# A nanobody against a gamma-glutamylcyclotransferase AIG2-like protein

The target, a gamma-glutamylcyclotransferase AIG2-like domain-containing protein from Actinomycetota: MEKPPVFVYGTLKQGEKLFHHISHTVKEILPAYIEGTLYDTPFGYPLLVCGNAEDSPRITGTLLIPLDDLYDEMVRIIDVIEGEAGFSKELKEVTLESGSRLGAIVHCYHEPPPYAQPFYGTEWP

The starting nanobody: EVQLVESGGGVVQPGGSLRLSCVASRITSGRPLNAWYRQTPGNQRDWLATIFEYGGTAYADSVKGRFTVSRDNAKNTVYLQMNSLRPEDTALYYCRDSTDSYWGQGTLVTVSS

Folding the sequences together gives this model.
């Protein structure tokens, strides 16, 4: 059974403030893109509203591919962090630099919350 | 040098409880001990539980509801309370800071009738 990787686009990216919670679980990091709309928040993290392929912008992020024996650790830690911030866990297709598409776990909203602020770009920060 | 010492293991019947402790001689990463793992012979180590610096916790599905991780920052000690133990919980148990690669010798838990 294949275990989908995690697409991250904010504070869990390598080099960002929360990466250290999961850095030991990472086997490989790949550039990737997802369709959606990126918002800023007053809390120091971005917010993705997951989109459909029709008319949604392409947002830049990365895939975190876990070490096989630490998959549950990575995914569960991310689930706790993202859940505390109100994100929904979804399985969405992402696009690699090669053009290949694959399923990945992403934490996003279905609609922007009232505190969401415009973000003028496709890659946070 | 960091020295990790796990303790509290032993032999217990199914349905029983044990409390494991882990202490480090000093903090090397700037974050306290925060995670538990276990391993049976011939198998990879399995992650069990993590406690974050802000107090939140995460658990593997196999132990959620039965095991509770906690920490005493003053003593630089992390604990694992294990309830409703099953024979499949028999393993060598390890703690660590989840961001480090260091392992102690572990503490053995045997669950058998």
């Amino acid at each position: 059974m294949e275990k989908p990787p995690v697409f991250v686009y904010g504070t869990l990216k390598q080099g960002e403030k929360l990466f250290h919670h999961i850095s030991h679980t990472v086997k490989e990091i790949l550039p990737a893109y997802i369709e959606g709309t990126l918002y800023d928040t007053p809390f120091g993290y971005p917010l993705l509203v997951c989109g459909n392929a029709e008319d949604s912008p392409r947002i830049t992020g990365t895939l975190l591919i876990p070490l096989d024996d630490l998959y549950d650790e990575m995914v569960r830690i991310i689930d706790v962090i993202e859940g505390e911030a109100g994100f929904s866990k979804e399985l969405k297709e992402v696009t690699l630099e090669s053009g290949s598409r694959l399923g990945a776990i992403v934490h996003c909203y279905h609609e922007p919350p009232p505190y969401a602020q415009p973000f003028y770009g496709t890659e946070w920060p | 040098e960091v020295q990790l010492v796990e303790s509290g293991g032993g032999v217990v019947q199914p349905g029983g409880s044990l409390r494991l402790s882990c202490v480090a001689s000093r903090i090397t990463s700037g974050r306290p001990l925060n995670a538990w793992y276990r391993q049976t012979p011939g198998n990879q180590r399995d992650w069990l539980a993590t406690i974050f610096e802000y107090g939140g916790t995460a658990y593997a599905d196999s132990v959620k509801g039965r095991f509770t991780v906690s920490r005493d920052n003053a003593k630089n000690t992390v604990y694992l309370q294990m309830n409703s133990l099953r024979p499949e919980d028999t393993a060598l148990y390890y703690c660590r800071d989840s961001t480090d690669s260091y392992w102690g010798q572990g503490t053995l838990v045997t669950v058998s009738s």

The site was largely helical. It comprised the target's His20, His21 and His24, a nonpolar patch of Ile77, Val80 and Ile81, and the charged Asp69, Asp72, Glu73, Arg76 and Glu84. Numbering runs sequentially along each chain, without an antibody scheme. All structures and outcomes here came from a structural model and, however plausible, remain unverified predictions.

## Round 1: T99V

After T99V in CDR3, the interface was plausibly as stable as before. Thr99 had only grazed the target's His20, and valine made no lasting contact, so the lost hydroxyl seemed unimportant. The starting design remained the current lead.

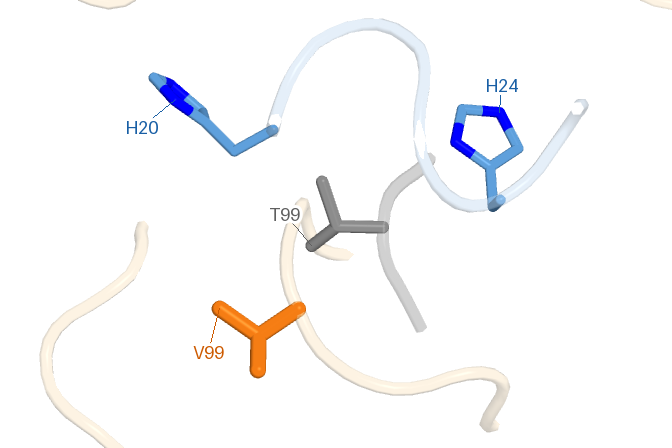
T99V near the target's His20 and His24, with the old side chain gray, the new one orange and target residues blue. The close-ups each come from a single predicted structure, whose polar contacts are dashed; some don't hold up in repeat predictions, and the text doesn't count them.

## Round 2: Y54L

Against the current lead, Y54L in CDR2 was predicted to be far worse. Tyr54 had rested against the target's Glu84 and hydrogen-bonded to it. Leucine cannot offer a carboxylate that bond, which may explain why no reliable binding pose emerged.

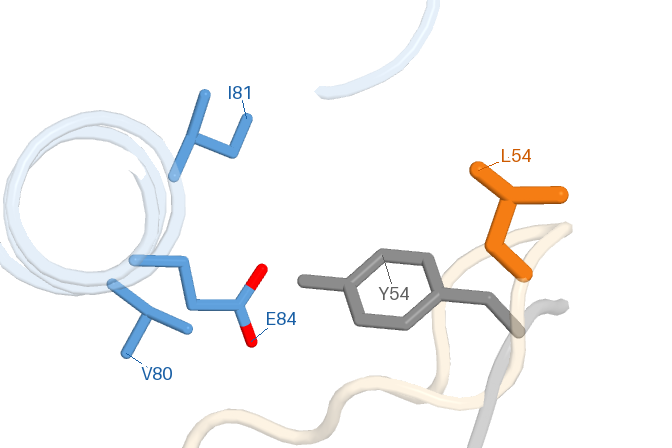
Y54L near the target's Val80, Ile81 and Glu84.

## Round 3: T50I

With T50I in CDR2, predicted binding fell sharply. Thr50 had lain against the target's Ile77, seemingly a good partner for isoleucine, yet the variant could not be placed with confidence. There may have been little room for a larger side chain.

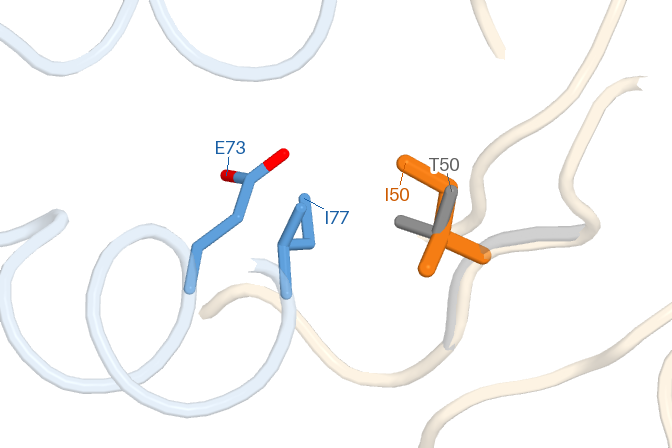
T50I overlaid on the earlier pose, with the target's Glu73 and Ile77.

## Round 4: R31N, S98N and T99N

The interface after R31N in CDR1 and S98N and T99N in CDR3 was plausibly about as stable. Asn31 kept arginine's contact with the target's His20, which Asn99 still only brushed. Ser98's backbone hydrogen bond to the target's His24 gave way to Asn98 packing there and bonding to the backbone of His21. This apparently even trade was not kept.

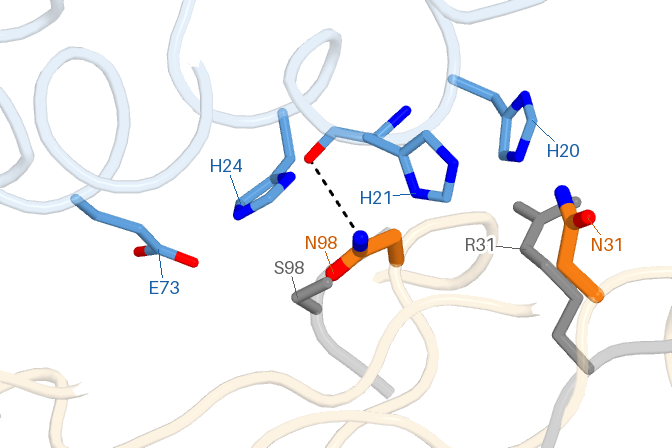
S98N and R31N with the target's His20, His21, His24 and Glu73.

## Round 5: G56Y

G56Y in CDR2 fared far worse than the current lead in the model. Gly56 had sat at the edge of the target's Glu84, and with tyrosine no convincing complex formed. The ring may have crowded the site, or the loop may have needed glycine's flexibility.

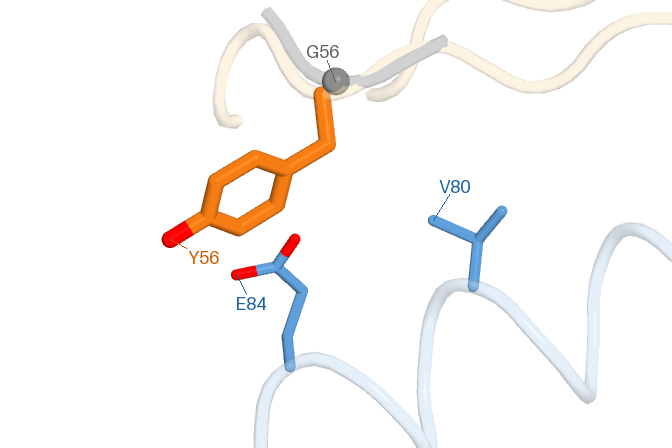
G56Y near the target's Val80 and Glu84.

## Round 6: S98L

With S98L in CDR3, predicted binding rose. Leucine packed against the target's His24 in place of Ser98's backbone hydrogen bond, and the binder's Glu53 gained a hydrogen bond to the target's His21. Nonpolar cover for the histidine ring and the added bond could both have helped. This variant became the current lead.

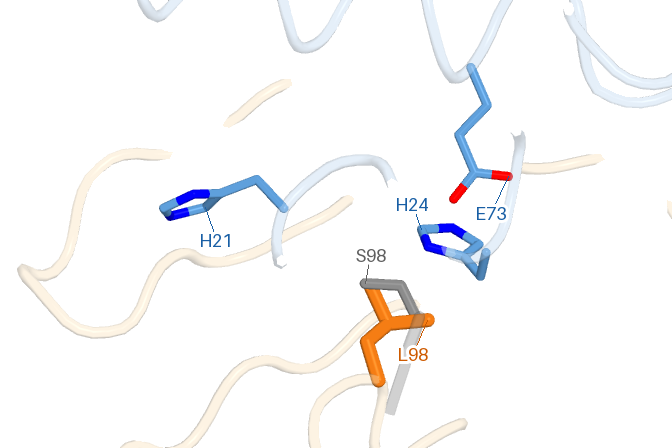
S98L with the target's His21, His24 and Glu73.

## Round 7: E53N

E53N in CDR2 left the interface plausibly much less stable. Glu53 had hydrogen-bonded to the target's His20 and His21, whereas the asparagine variant found no dependable pose. A shorter, neutral amide probably could not replace the carboxylate's reach and charge.

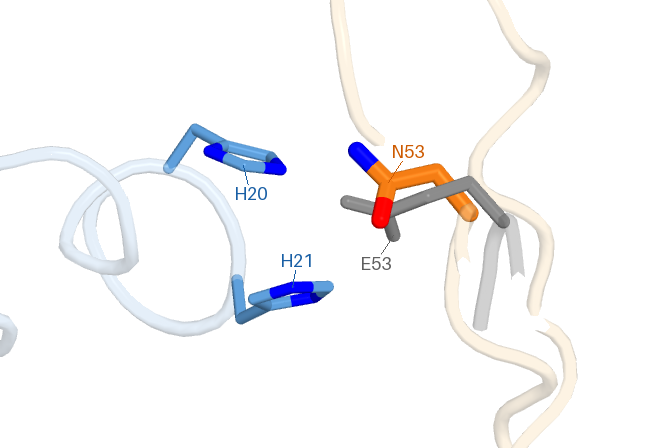
E53N beside the target's His20 and His21.

## Round 8: F52L

F52L in CDR2 was predicted to improve on the current lead, and replaced it. Phe52 had touched the target's His21, Ile77 and Val80; leucine exchanged Ile77 for Ile81, suggesting that a smaller aliphatic group fitted this patch better. The binder's Ala58 gained contact with the target's Arg76, and the binder's Lys64 no longer lay near that like charge. Glu53's bond to His21 was lost.

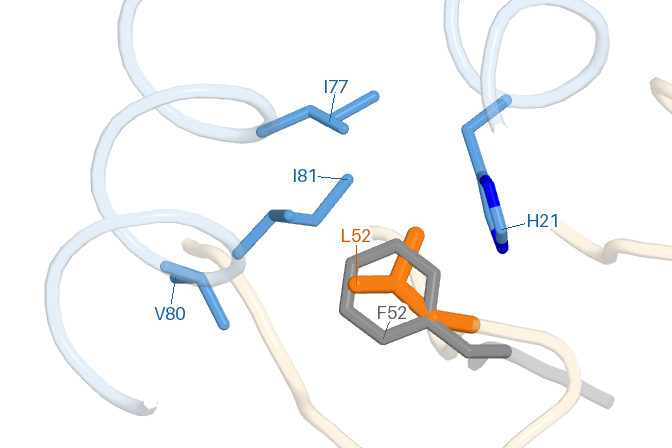
F52L with the target's His21, Ile77, Val80 and Ile81.

## Round 9: L33E, T50Y and E53F

With L33E in CDR1 and T50Y and E53F in CDR2, expected binding dropped steeply, and no credible pose remained. Leu33 had packed on the target's His21 and Thr50 on its Ile77, while Glu53 had bonded to its His20. Added charge, added bulk or the lost carboxylate could each have been responsible.

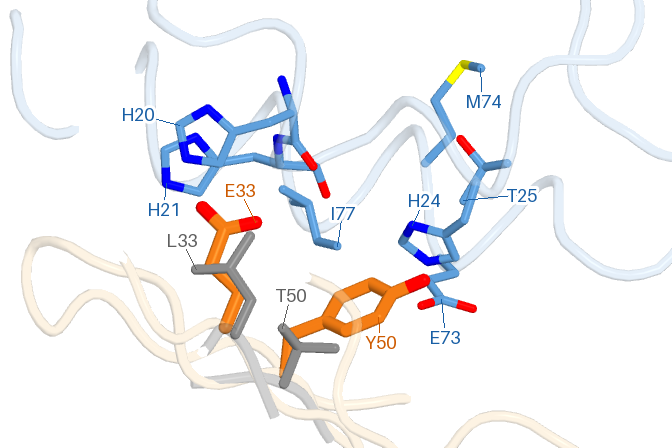
T50Y and L33E overlaid on the earlier pose, with target residues including His21, Glu73 and Ile77.

## Round 10: A58S

The interface after A58S in CDR2 was plausibly far less stable. Ala58's methyl had nestled against the target's Arg76 and Ile77; with serine, the model settled on no clear pose. Burying a hydroxyl in that snug spot may have been costly.

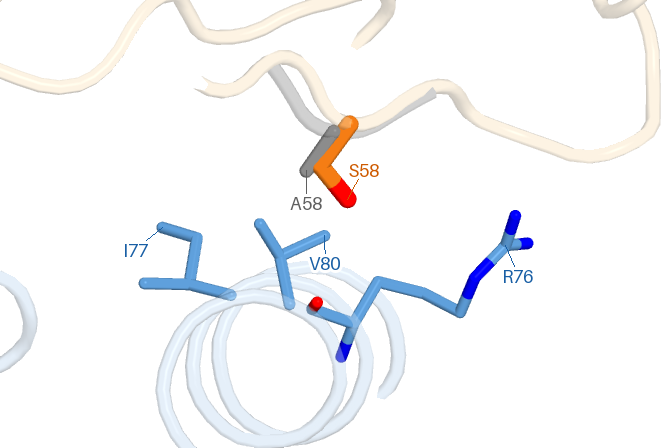
A58S near the target's Arg76, Ile77 and Val80.

## Round 11: E53T, Y54I and L98N

Together, E53T and Y54I in CDR2 and L98N in CDR3 were predicted to be far worse than the current lead. The swaps removed the side chains that had bonded to the target's His20 and Glu84 and covered its His24, and the pose became uncertain. Earlier single swaps made positions 53 and 54 the likelier causes, though neither was isolated here.

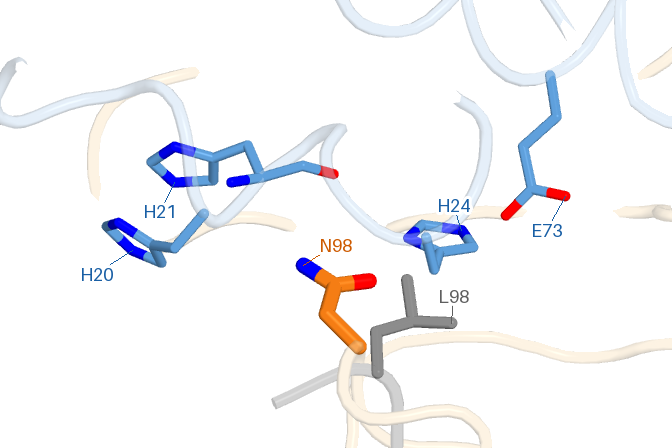
L98N overlaid on the earlier pose, with the target's His20, His21, His24 and Glu73.

## Round 12: L52I, Y54S and T99D

With L52I and Y54S in CDR2 and T99D in CDR3, predicted binding went up, giving a new current lead. Ile52 kept leucine's contacts with the target's His21, Val80 and Ile81. Ser54 preserved the hydrogen bond to the target's Glu84 without a ring, while Asp99, like threonine, had no stable partner.

Elsewhere, the binder's Glu53 packed on His21, its Tyr59 backbone bonded to the target's Arg76, and its Arg96 bonded to the target's His24. No single swap could be credited.

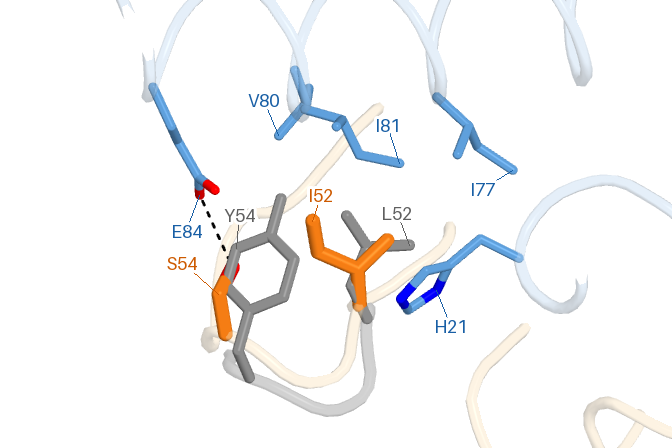
L52I and Y54S with the target's His21, Ile77, Val80, Ile81 and Glu84.

## Round 13: R96Q

R96Q in CDR3 made the interface plausibly much less stable. Arg96 had packed against and hydrogen-bonded to the target's His24 while forming a salt bridge with its Glu73. Glutamine, shorter and uncharged, presumably could not serve both, and no trustworthy pose resulted.

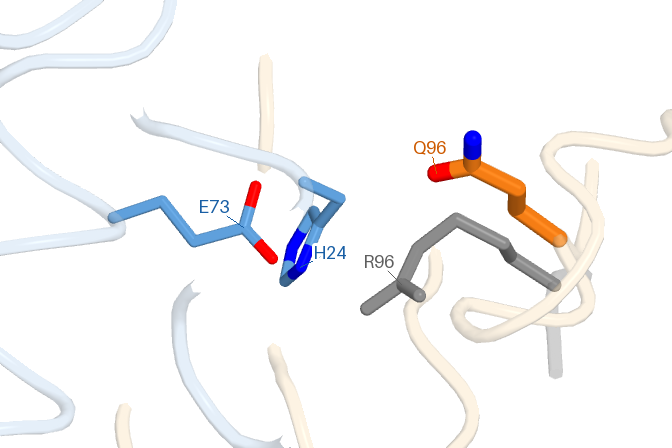
R96Q with the target's His24 and Glu73.

## Round 14: L33V

L33V in CDR1 was modelled as equivalent to the current lead and was not kept. Leu33 by then lacked a steady contact, whereas valine touched the target's His21. The binder also gained a Glu53 backbone bond to His21 and regained Leu98's packing on the target's His24. Losing Arg96's bond to His24 and Gln44's contact with the target's Asp69 apparently offset these gains.

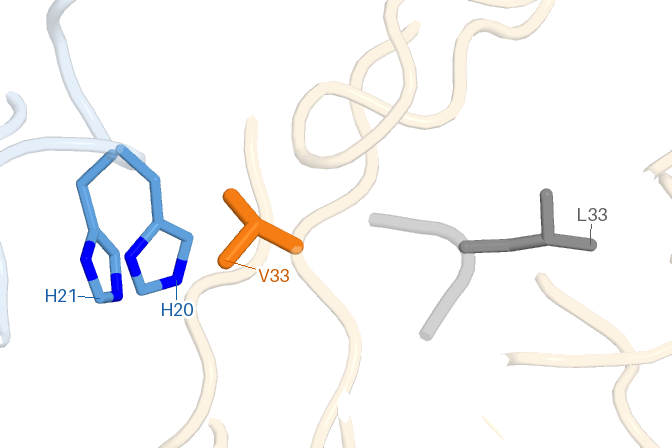
L33V with the target's His20 and His21, the earlier binder overlaid on the new pose.

## Round 15: I52N, E53Y and A58P

With I52N, E53Y and A58P in CDR2, predicted binding fell heavily and the placement became unreliable. The swaps put an amide where Ile52 had met the target's Val80 and Ile81, removed the carboxylate bonded to its His20, and constrained the backbone beside its Arg76 and Ile77. Their effects could not be separated.

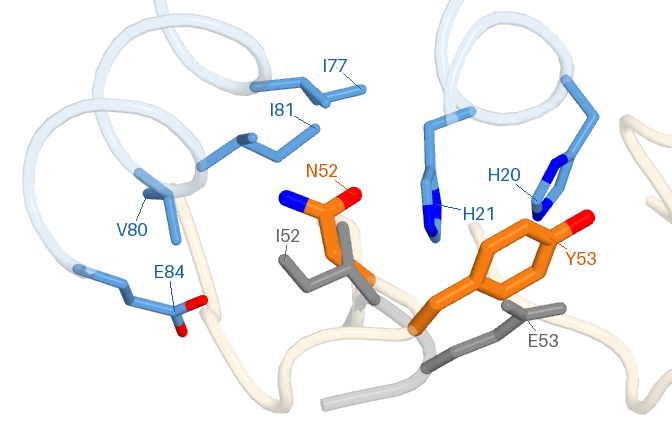
I52N and E53Y overlaid on the earlier pose, with target residues including His20, His21, Val80 and Ile81.

## Round 16: S54Y

After S54Y in CDR2, the interface was plausibly far less stable. The restored tyrosine packed on the target's Leu18 instead of bonding to its Glu84. The binder's Leu98 regained contact with the target's His24, but Arg96's bond to that residue and Glu53's packing on the target's His21 were lost. Tyrosine had reached Glu84 in earlier designs, so its fit evidently depended on the surrounding residues.

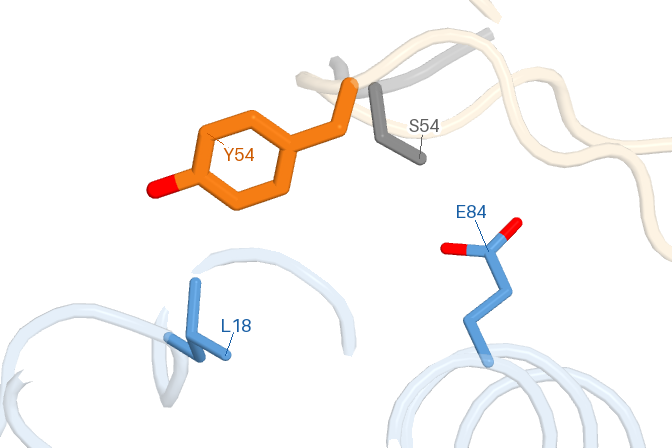
S54Y with the target's Leu18 and Glu84.

## The final design

The best design came from round 12 and carried F52I, Y54S, S98L and T99D. It was predicted to be far better than the start, with a confidently modelled interface.

Its sequence: EVQLVESGGGVVQPGGSLRLSCVASRITSGRPLNAWYRQTPGNQRDWLATIIESGGTAYADSVKGRFTVSRDNAKNTVYLQMNSLRPEDTALYYCRDLDDSYWGQGTLVTVSS

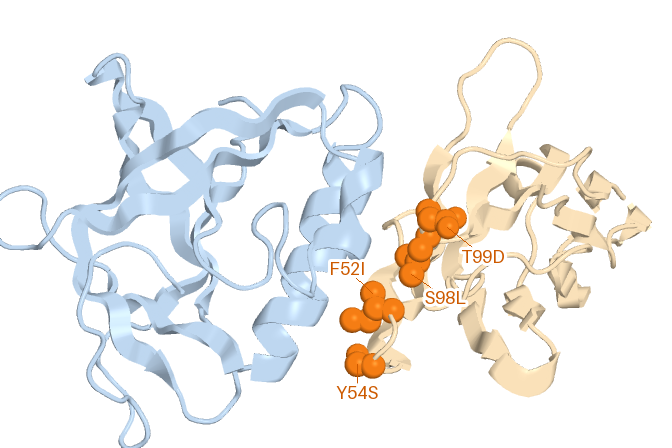
The final complex, with the target pale blue, the binder pale orange and side chains that differ from the start as orange spheres.

## What the target wanted

The predictions favored a binder with an aliphatic residue at 52 against the target's His21, Val80 and Ile81, flanked by small Thr50 and Ala58 on its Ile77. Around this core they favored glutamate at 53 for the target's His20, a hydrogen-bond donor at 54 that could reach its Glu84, and arginine at 96 spanning its His24 and Glu73. Leucine helped at 98, although its contact with His24 came and went.

The framework's Tyr37, Gln44, Trp47 and Asp61 engaged the target's Asp69, Asp72, Glu73 and Arg76 but were never varied. Positions 31 and 99 appeared tolerant, as did 33 to valine. The predictions argued against added bulk at 50 or 56, a hydroxyl at 58, purely nonpolar residues at 54, and removing the charge at 53 or 96.